User: Which surface of the target does this minibinder cover? The target is a PH domain-containing protein from Archelosauria, possibly just one domain of it.

Target: MDEVVVKQGLLYLQQQQTFGKKWRKFWAVLYRESACSCAHLELFEGSGPPTSEKPKKAESGKKLIKLSNCVHVAEANGDTSSPKETVPFILETTDKRYLLAAESTEVANWVLTLCDLAFAVRVAACSWWWWGVM

Starting binder: GKESKREAFKELMKILYPDAEQAIEEVLEDPSAYEEILKKYSHIFSDEKMRRLFKVLVERAKRYKKMGVSREEAKEALMYNFMQNMYDYVQ

In silico complex, binder last:
């Protein structure tokens, strides 16, 4: 298991199309913050993790959502439709509002884990920014 | 190295936004007063992207207060988040 990966699985993302909105499948990989990057969610087109056999397709089809500018994560209201046996939830950042959906048994865990990473308290890391003087 | 780059960036942010910490302290003290705080610190939060960053700080402050995080820890977390977003913003 990758030590920086905290959750992965199938998510649907609602995308605007010419004739309305459509739910598309993505394999989602949720990373905790590391020395190299902030906490973020990667979305790979398709229903499974990218493989070494198709590395270029994985790079071109990847969406990256940083959690450092996340403002809101919550289940969507009950009027929002989503694929069968899924529950929609919102991930809003300063760049974009994403309407996602997860399997009904997984949505609570996705929302909780995203919140934990987006709104994490990092006492040790904060000691080496400008905070300690001001 | 990365540590040297972060220290240079930290010094730059102190020059550009010397009162950012005070703004964050006010947000943490009373996040519901965000409209008044935003007006007071409009020189920091002057464009749409910066105003959206302000929204992040307000929402995080509300969450930290509900979680019972100590004021010192919450302030450090908000300052870290501000610096992280500013670093990404200028890249």
């Amino acid at each position: 298991m990758d030590e920086v990966v905290v959750k992965q699985g199938l998510l649907y993302l609602q995308q605007q199309q010419t004739f309305g909105k459509k739910w598309r499948k993505f394999w989602a990989v949720l990373y905790r913050e590391s020395a190299c990057s902030c906490a973020h969610l990667e979305l790979f087109e398709g229903s499974g993790p990218p493989t070494s056999e198709k590395p270029k397709k994985a790079e071109s089809g990847k969406k990256l959502i940083k959690l450092s500018n996340c403002v809101h994560v919550a289940e969507a209201n009950g009027d929002t439709s989503s694929p069968k046996e899924t529950v929609p939830f919102i991930l809003e950042t300063t760049d974009k509002r994403y309407l996602l959906a997860a399997e009904s048994t997984e949505v609570a865990n996705w929302v909780l884990t995203l919140c934990d990473l987006a709104f994490a308290v990092r006492v040790a890391a904060c000691s080496w920014w400008w905070w300690g003087v001001m | 190295g990365k540590e040297s780059k972060r220290e240079a960036f930290k010094e730059l942010m102190k020059i550009l936004y010397p009162d950012a910490e005070q703004a964050i302290e006010e947000v943490l003290e009373d996040p519901s007063a965000y409209e008044e705080i935003l007006k007071k610190y409009s020189h920091i939060f002057s464009d749409e992207k910066m105003r959206r960053l302000f929204k992040v700080l307000v929402e995080r402050a509300k969450r930290y207060k509900k979680m019972g995080v100590s004021r010192e820890e919450a302030k450090e977390a908000l300052m870290y988040n501000f610096m992280q977003n500013m670093y990404d913003y200028v890249q």

Reply: It covers the target's stretch from K66 to V71, nearby T94, the segment around F119 and V121, and a tryptophan-rich tail, mainly using its own helices 4 and 5. All structures and effects on binding here are computed, not measured.

User: The first round swaps the binder's F to N at position 82. What happens?

Reply: The swap is predicted to be strongly deleterious, leaving no reliable binding pose. F82, in helix 5, has no stable contact with the target, so its ring may instead support the binder's own fold.

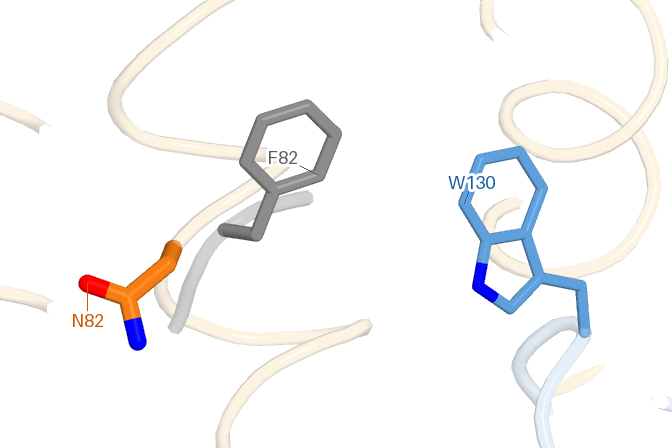
F to N at 82, overlaid on the earlier pose near target W130, with the old side chain gray, the new orange and target residues blue. Throughout, dashed lines are the polar contacts of just the one model drawn; the text goes by what most predictions agree on, which may be fewer bonds.

User: And V to Y at position 56, in helix 4?

Reply: It scores far below the running best, and its placement is uncertain. The valine rests against target N69 and V71, where a bulky ring probably cannot fit.

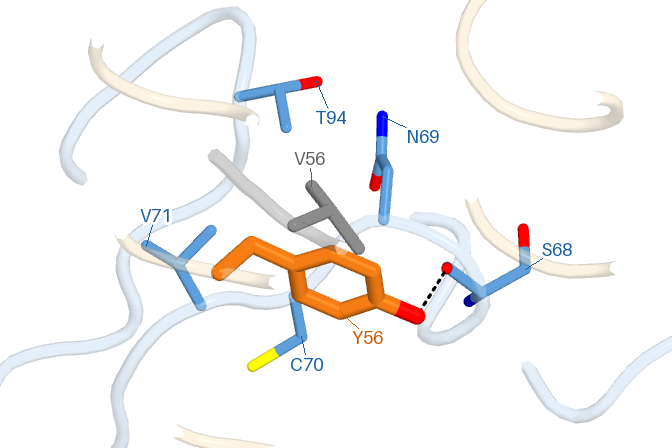
V to Y at 56, with target N69, V71 and T94.

User: What about E to F at position 73, in helix 5?

Reply: This is predicted to impair binding. The glutamate only grazes target V121 and V123. The phenylalanine settles against V121, but binder Y64 and V69 lose their hold on it, suggesting that the ring displaces useful contacts.

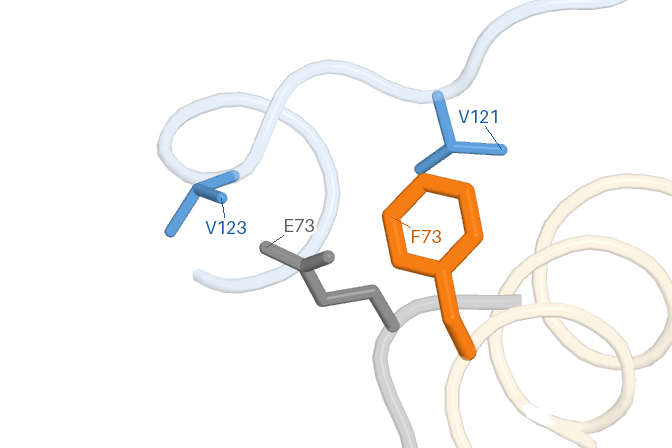
E to F at 73, with target V121 and V123.

User: How does R to D at position 60 fare?

Reply: It is predicted to impair binding severely, with no dependable pose. From helix 4, R60 hydrogen-bonds to the backbone of target L67, S68 and A118 and lies against F119. Aspartate is short and cannot donate such bonds.

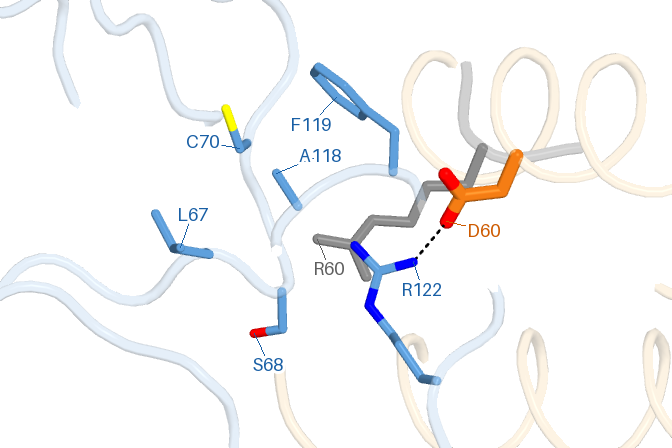
R to D at 60, with target L67, S68, A118 and F119.

User: And R to G at the same position?

Reply: Glycine also scores far below the running best, without a clear pose. It adds no negative charge, so losing the arginine's contacts may be damaging enough, though glycine can also loosen a helix.

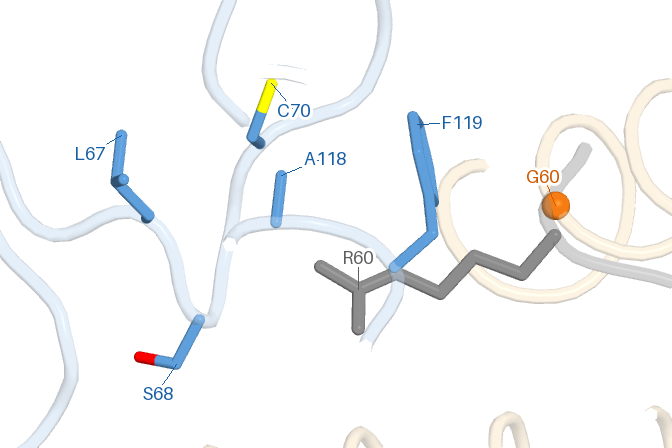
R to G at 60, with target L67, S68, A118 and F119.

User: What about R to F there?

Reply: Again the prediction is strongly deleterious, and no convincing complex forms. A ring could in principle meet target F119, but it offers the backbone carbonyls no hydrogen bonds.

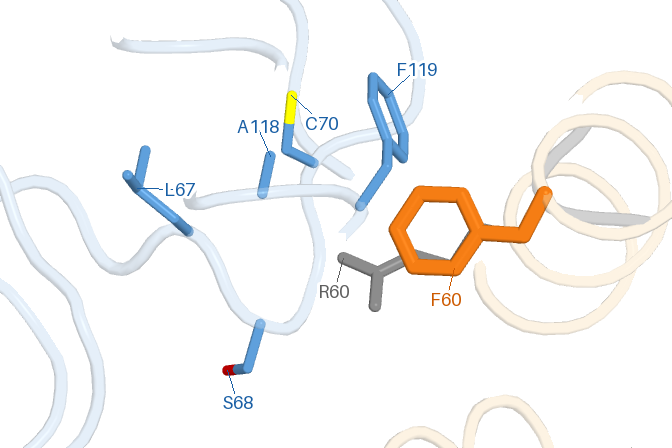
R to F at 60, overlaid on the earlier pose near target L67, S68, A118 and F119.

User: Next is Y to F at position 64, in helix 4.

Reply: Removing the hydroxyl is predicted to be deleterious. The tyrosine hydrogen-bonds to the backbone of target F119 and A120 and touches V121. Phenylalanine sits against F119 and V121, and binder Y80 gains target V123, but these contacts apparently cannot replace the bonds.

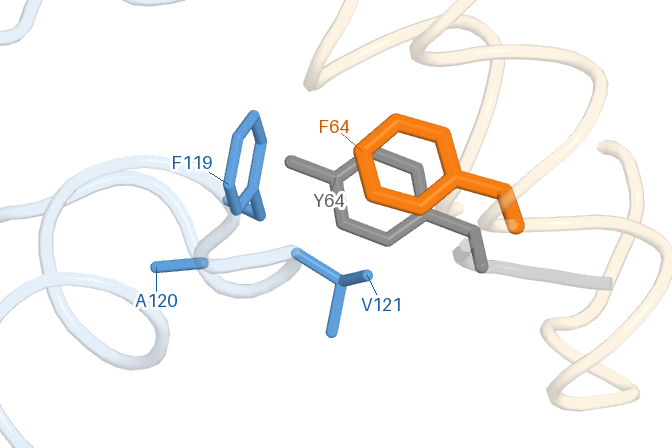
Y to F at 64, with target F119, A120 and V121.

User: What does Y to Q at position 80, in helix 5, do?

Reply: It is predicted to be neutral. The tyrosine hydrogen-bonds to target E33 and R122 and leans on W129, whereas glutamine only skims the tail. New contacts may compensate, including a salt bridge from binder K49 to target D95.

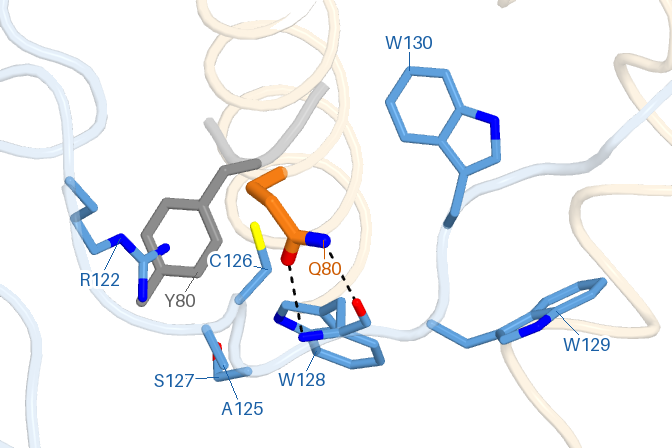
Y to Q at 80, with target R122, S127, W128 and W129.

User: And L to R at position 53, in helix 4?

Reply: It scores level with the running best. Leucine brushes target T94, and arginine brushes N69 and T94. The binder shifts and its K10 reaches target M134, with no net predicted gain.

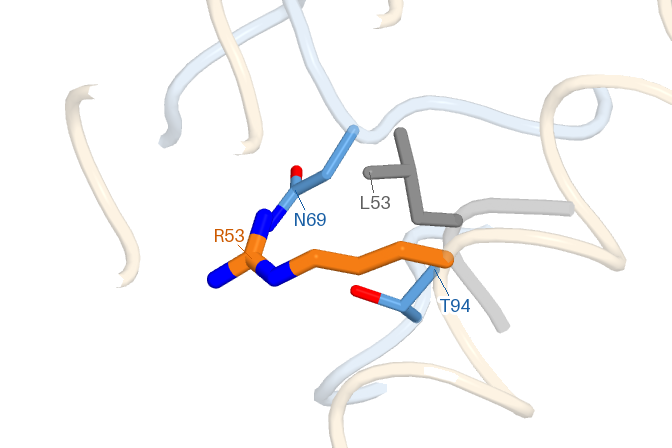
L to R at 53, with target N69 and T94.

User: How about N to D at position 81, in helix 5?

Reply: The swap is predicted to impair binding. Asparagine hydrogen-bonds to the backbone of target S68, while aspartate makes no lasting contact, probably because it lacks the amide donor. Gains elsewhere, including a bond from binder D88 to S68, do not make up for it.

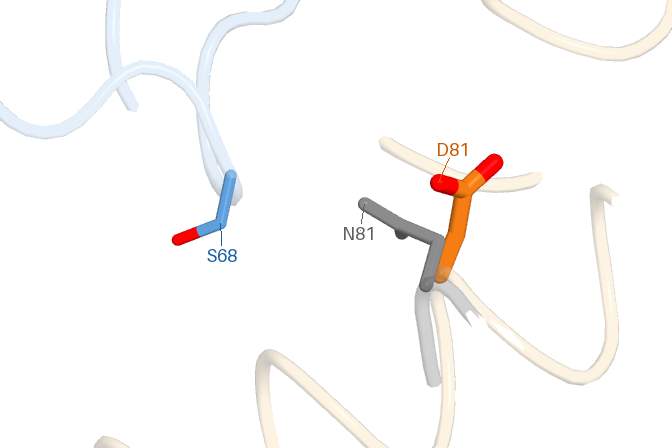
N to D at 81, with target S68.

User: What about K to I at position 55, in helix 4?

Reply: This is predicted to be beneficial, and it becomes the running best. Lysine lies against target V71. Isoleucine only lightly touches V71 and T94, but binder E59 now rests on V71. A compact, uncharged side chain may suit this partly nonpolar patch and leave room for its neighbor.

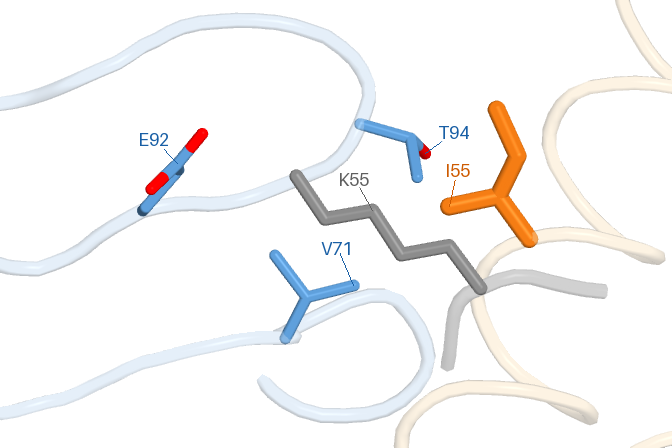
K to I at 55, with target V71, E92 and T94.

User: With I55 kept, what does L to I at position 53 do?

Reply: It scores above the running best and is carried forward too. Neither side chain has a persistent contact with the target here, so the contacts do not explain the gain.

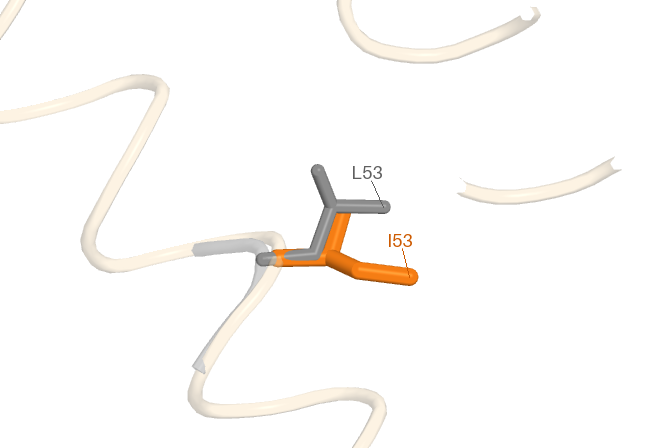
L to I at 53, with no target residue close enough to draw.

User: Then M to K at position 83, in helix 5?

Reply: The predicted effect is neutral, so M83 stays. Methionine nestles against target W129 and W131, while lysine just grazes W128 and M134. Binder R6 and Y80 also lose contacts, which hints that the tail tolerates several arrangements.

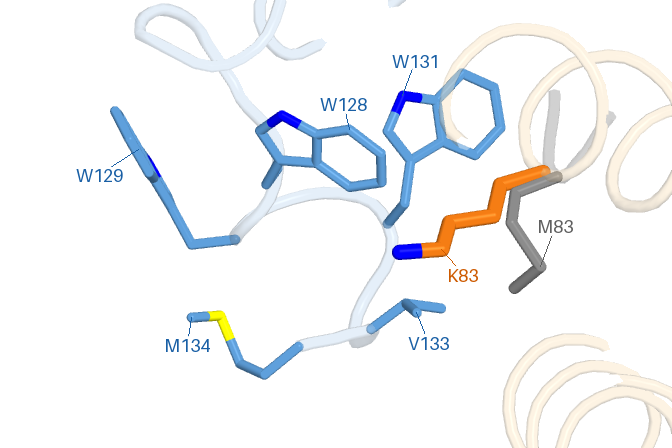
M to K at 83, with target W128, W129, W131 and M134.

User: And Y to M at position 80?

Reply: It scores below the running best. The tyrosine now bonds to target E33 and touches C126 and W129; methionine meets V123 and W129 without that bond. Glutamine also lost the bond, in an earlier design, yet was neutral, so other losses may matter: binder R6 leaves target A35 and W128, and I55 slips off T94.

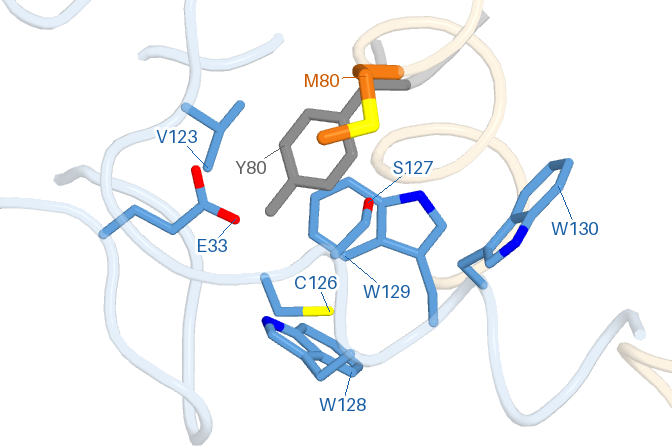
Y to M at 80, with target E33, V123, C126 and W129.

User: What about K to R at position 10, in helix 1?

Reply: It is predicted to be neutral. Lysine skims target W130, and arginine skims W128 and W130, so the same charge stays at the rim of the interface.

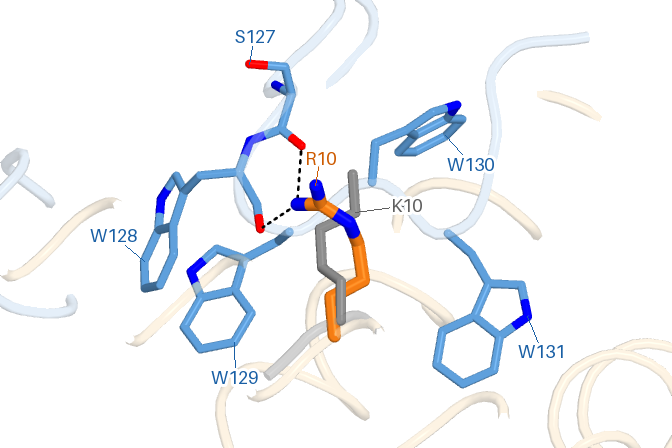
K to R at 10, with target W128 and W130.

User: How does F to Y at position 82 compare?

Reply: It scores about the same as the running best, although binder R6 and I55 lose contacts. Neither ring steadily engages the target. Tolerating tyrosine but not asparagine fits a structural role for the ring.

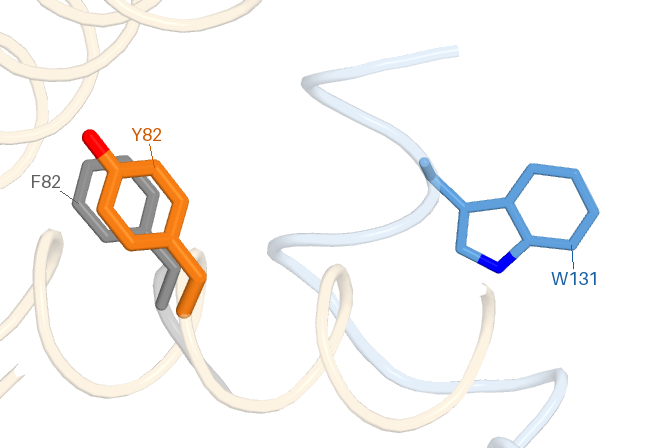
F to Y at 82, with target W131.

User: And R to L at position 60?

Reply: Leucine is predicted to be strongly deleterious, with no trustworthy pose. In the running best, the arginine bonds to the backbone of target L67, S68, C70 and A118. Leucine suits a helix, so the missing hydrogen bonds are the likelier cause.

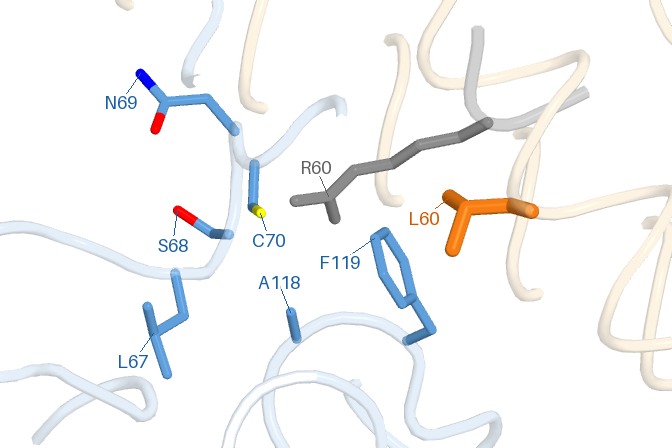
R to L at 60, with target L67, S68, C70, A118 and F119.

User: What does R to K at position 52, in helix 4, do?

Reply: Predicted binding is essentially unchanged. Both side chains rest on target T94 and form a salt bridge with D95, so either positive residue seems to serve, even though binder Y80 loses target W129.

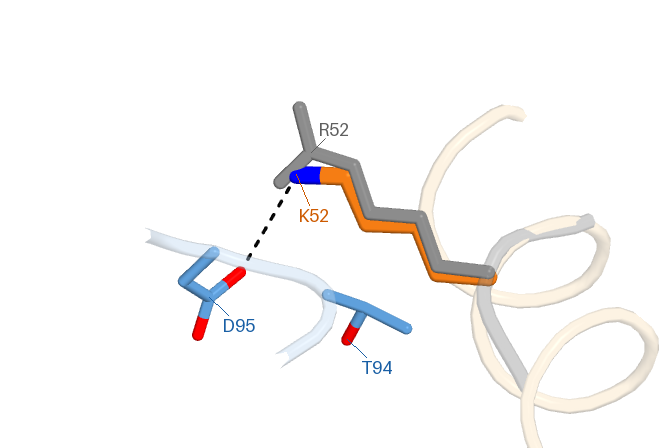
R to K at 52, with target T94 and D95.

User: And M to I at position 13, in helix 1?

Reply: This swap is predicted to be neutral. Methionine touches target W131, and isoleucine loses that contact. Binder M83 trades target W129 for W130 and E73 picks up V121, perhaps evening things out.

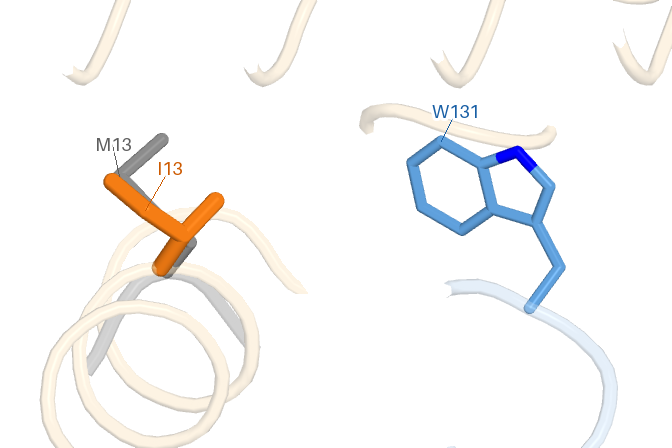
M to I at 13, with target W131.

User: Which design comes out best overall?

Reply: The one with K to I at position 55 and L to I at position 53. It scores far above the start, and its interface is predicted with confidence.

Final binder: GKESKREAFKELMKILYPDAEQAIEEVLEDPSAYEEILKKYSHIFSDEKMRRIFIVLVERAKRYKKMGVSREEAKEALMYNFMQNMYDYVQ

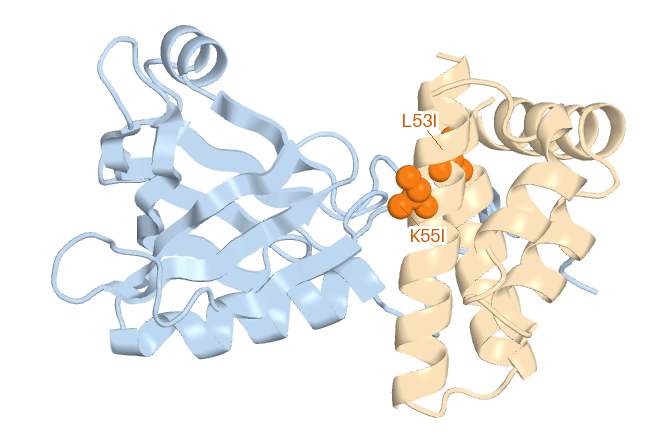
The whole final complex, with the target pale blue, the binder pale orange and the changed side chains, I53 and I55, as orange spheres.

User: So what does this target want from a binder?

Reply: The predictions favor hydrogen-bond donors aimed at its exposed backbone. Above all, they favor arginine at binder position 60, reaching target L67, S68, C70 and A118, along with asparagine at 81 for S68. Tyrosine is preferred to phenylalanine at 64, although the final model shows it only resting on target V121.

Near target V71 and T94, they favor compact nonpolar residues, valine at binder position 56 and isoleucine at 55, with isoleucine nearby at 53. A positive side chain at 52 pairs with target D95, and an aromatic at 82 probably supports the fold. The tryptophan tail is more forgiving, accepting the swaps tried at binder positions 10, 13 and 83, and glutamine as well as tyrosine at 80.

The predictions argue against replacing the binder's R60, putting a large ring at 56 or 73, and using methionine at 80, aspartate at 81 or asparagine at 82.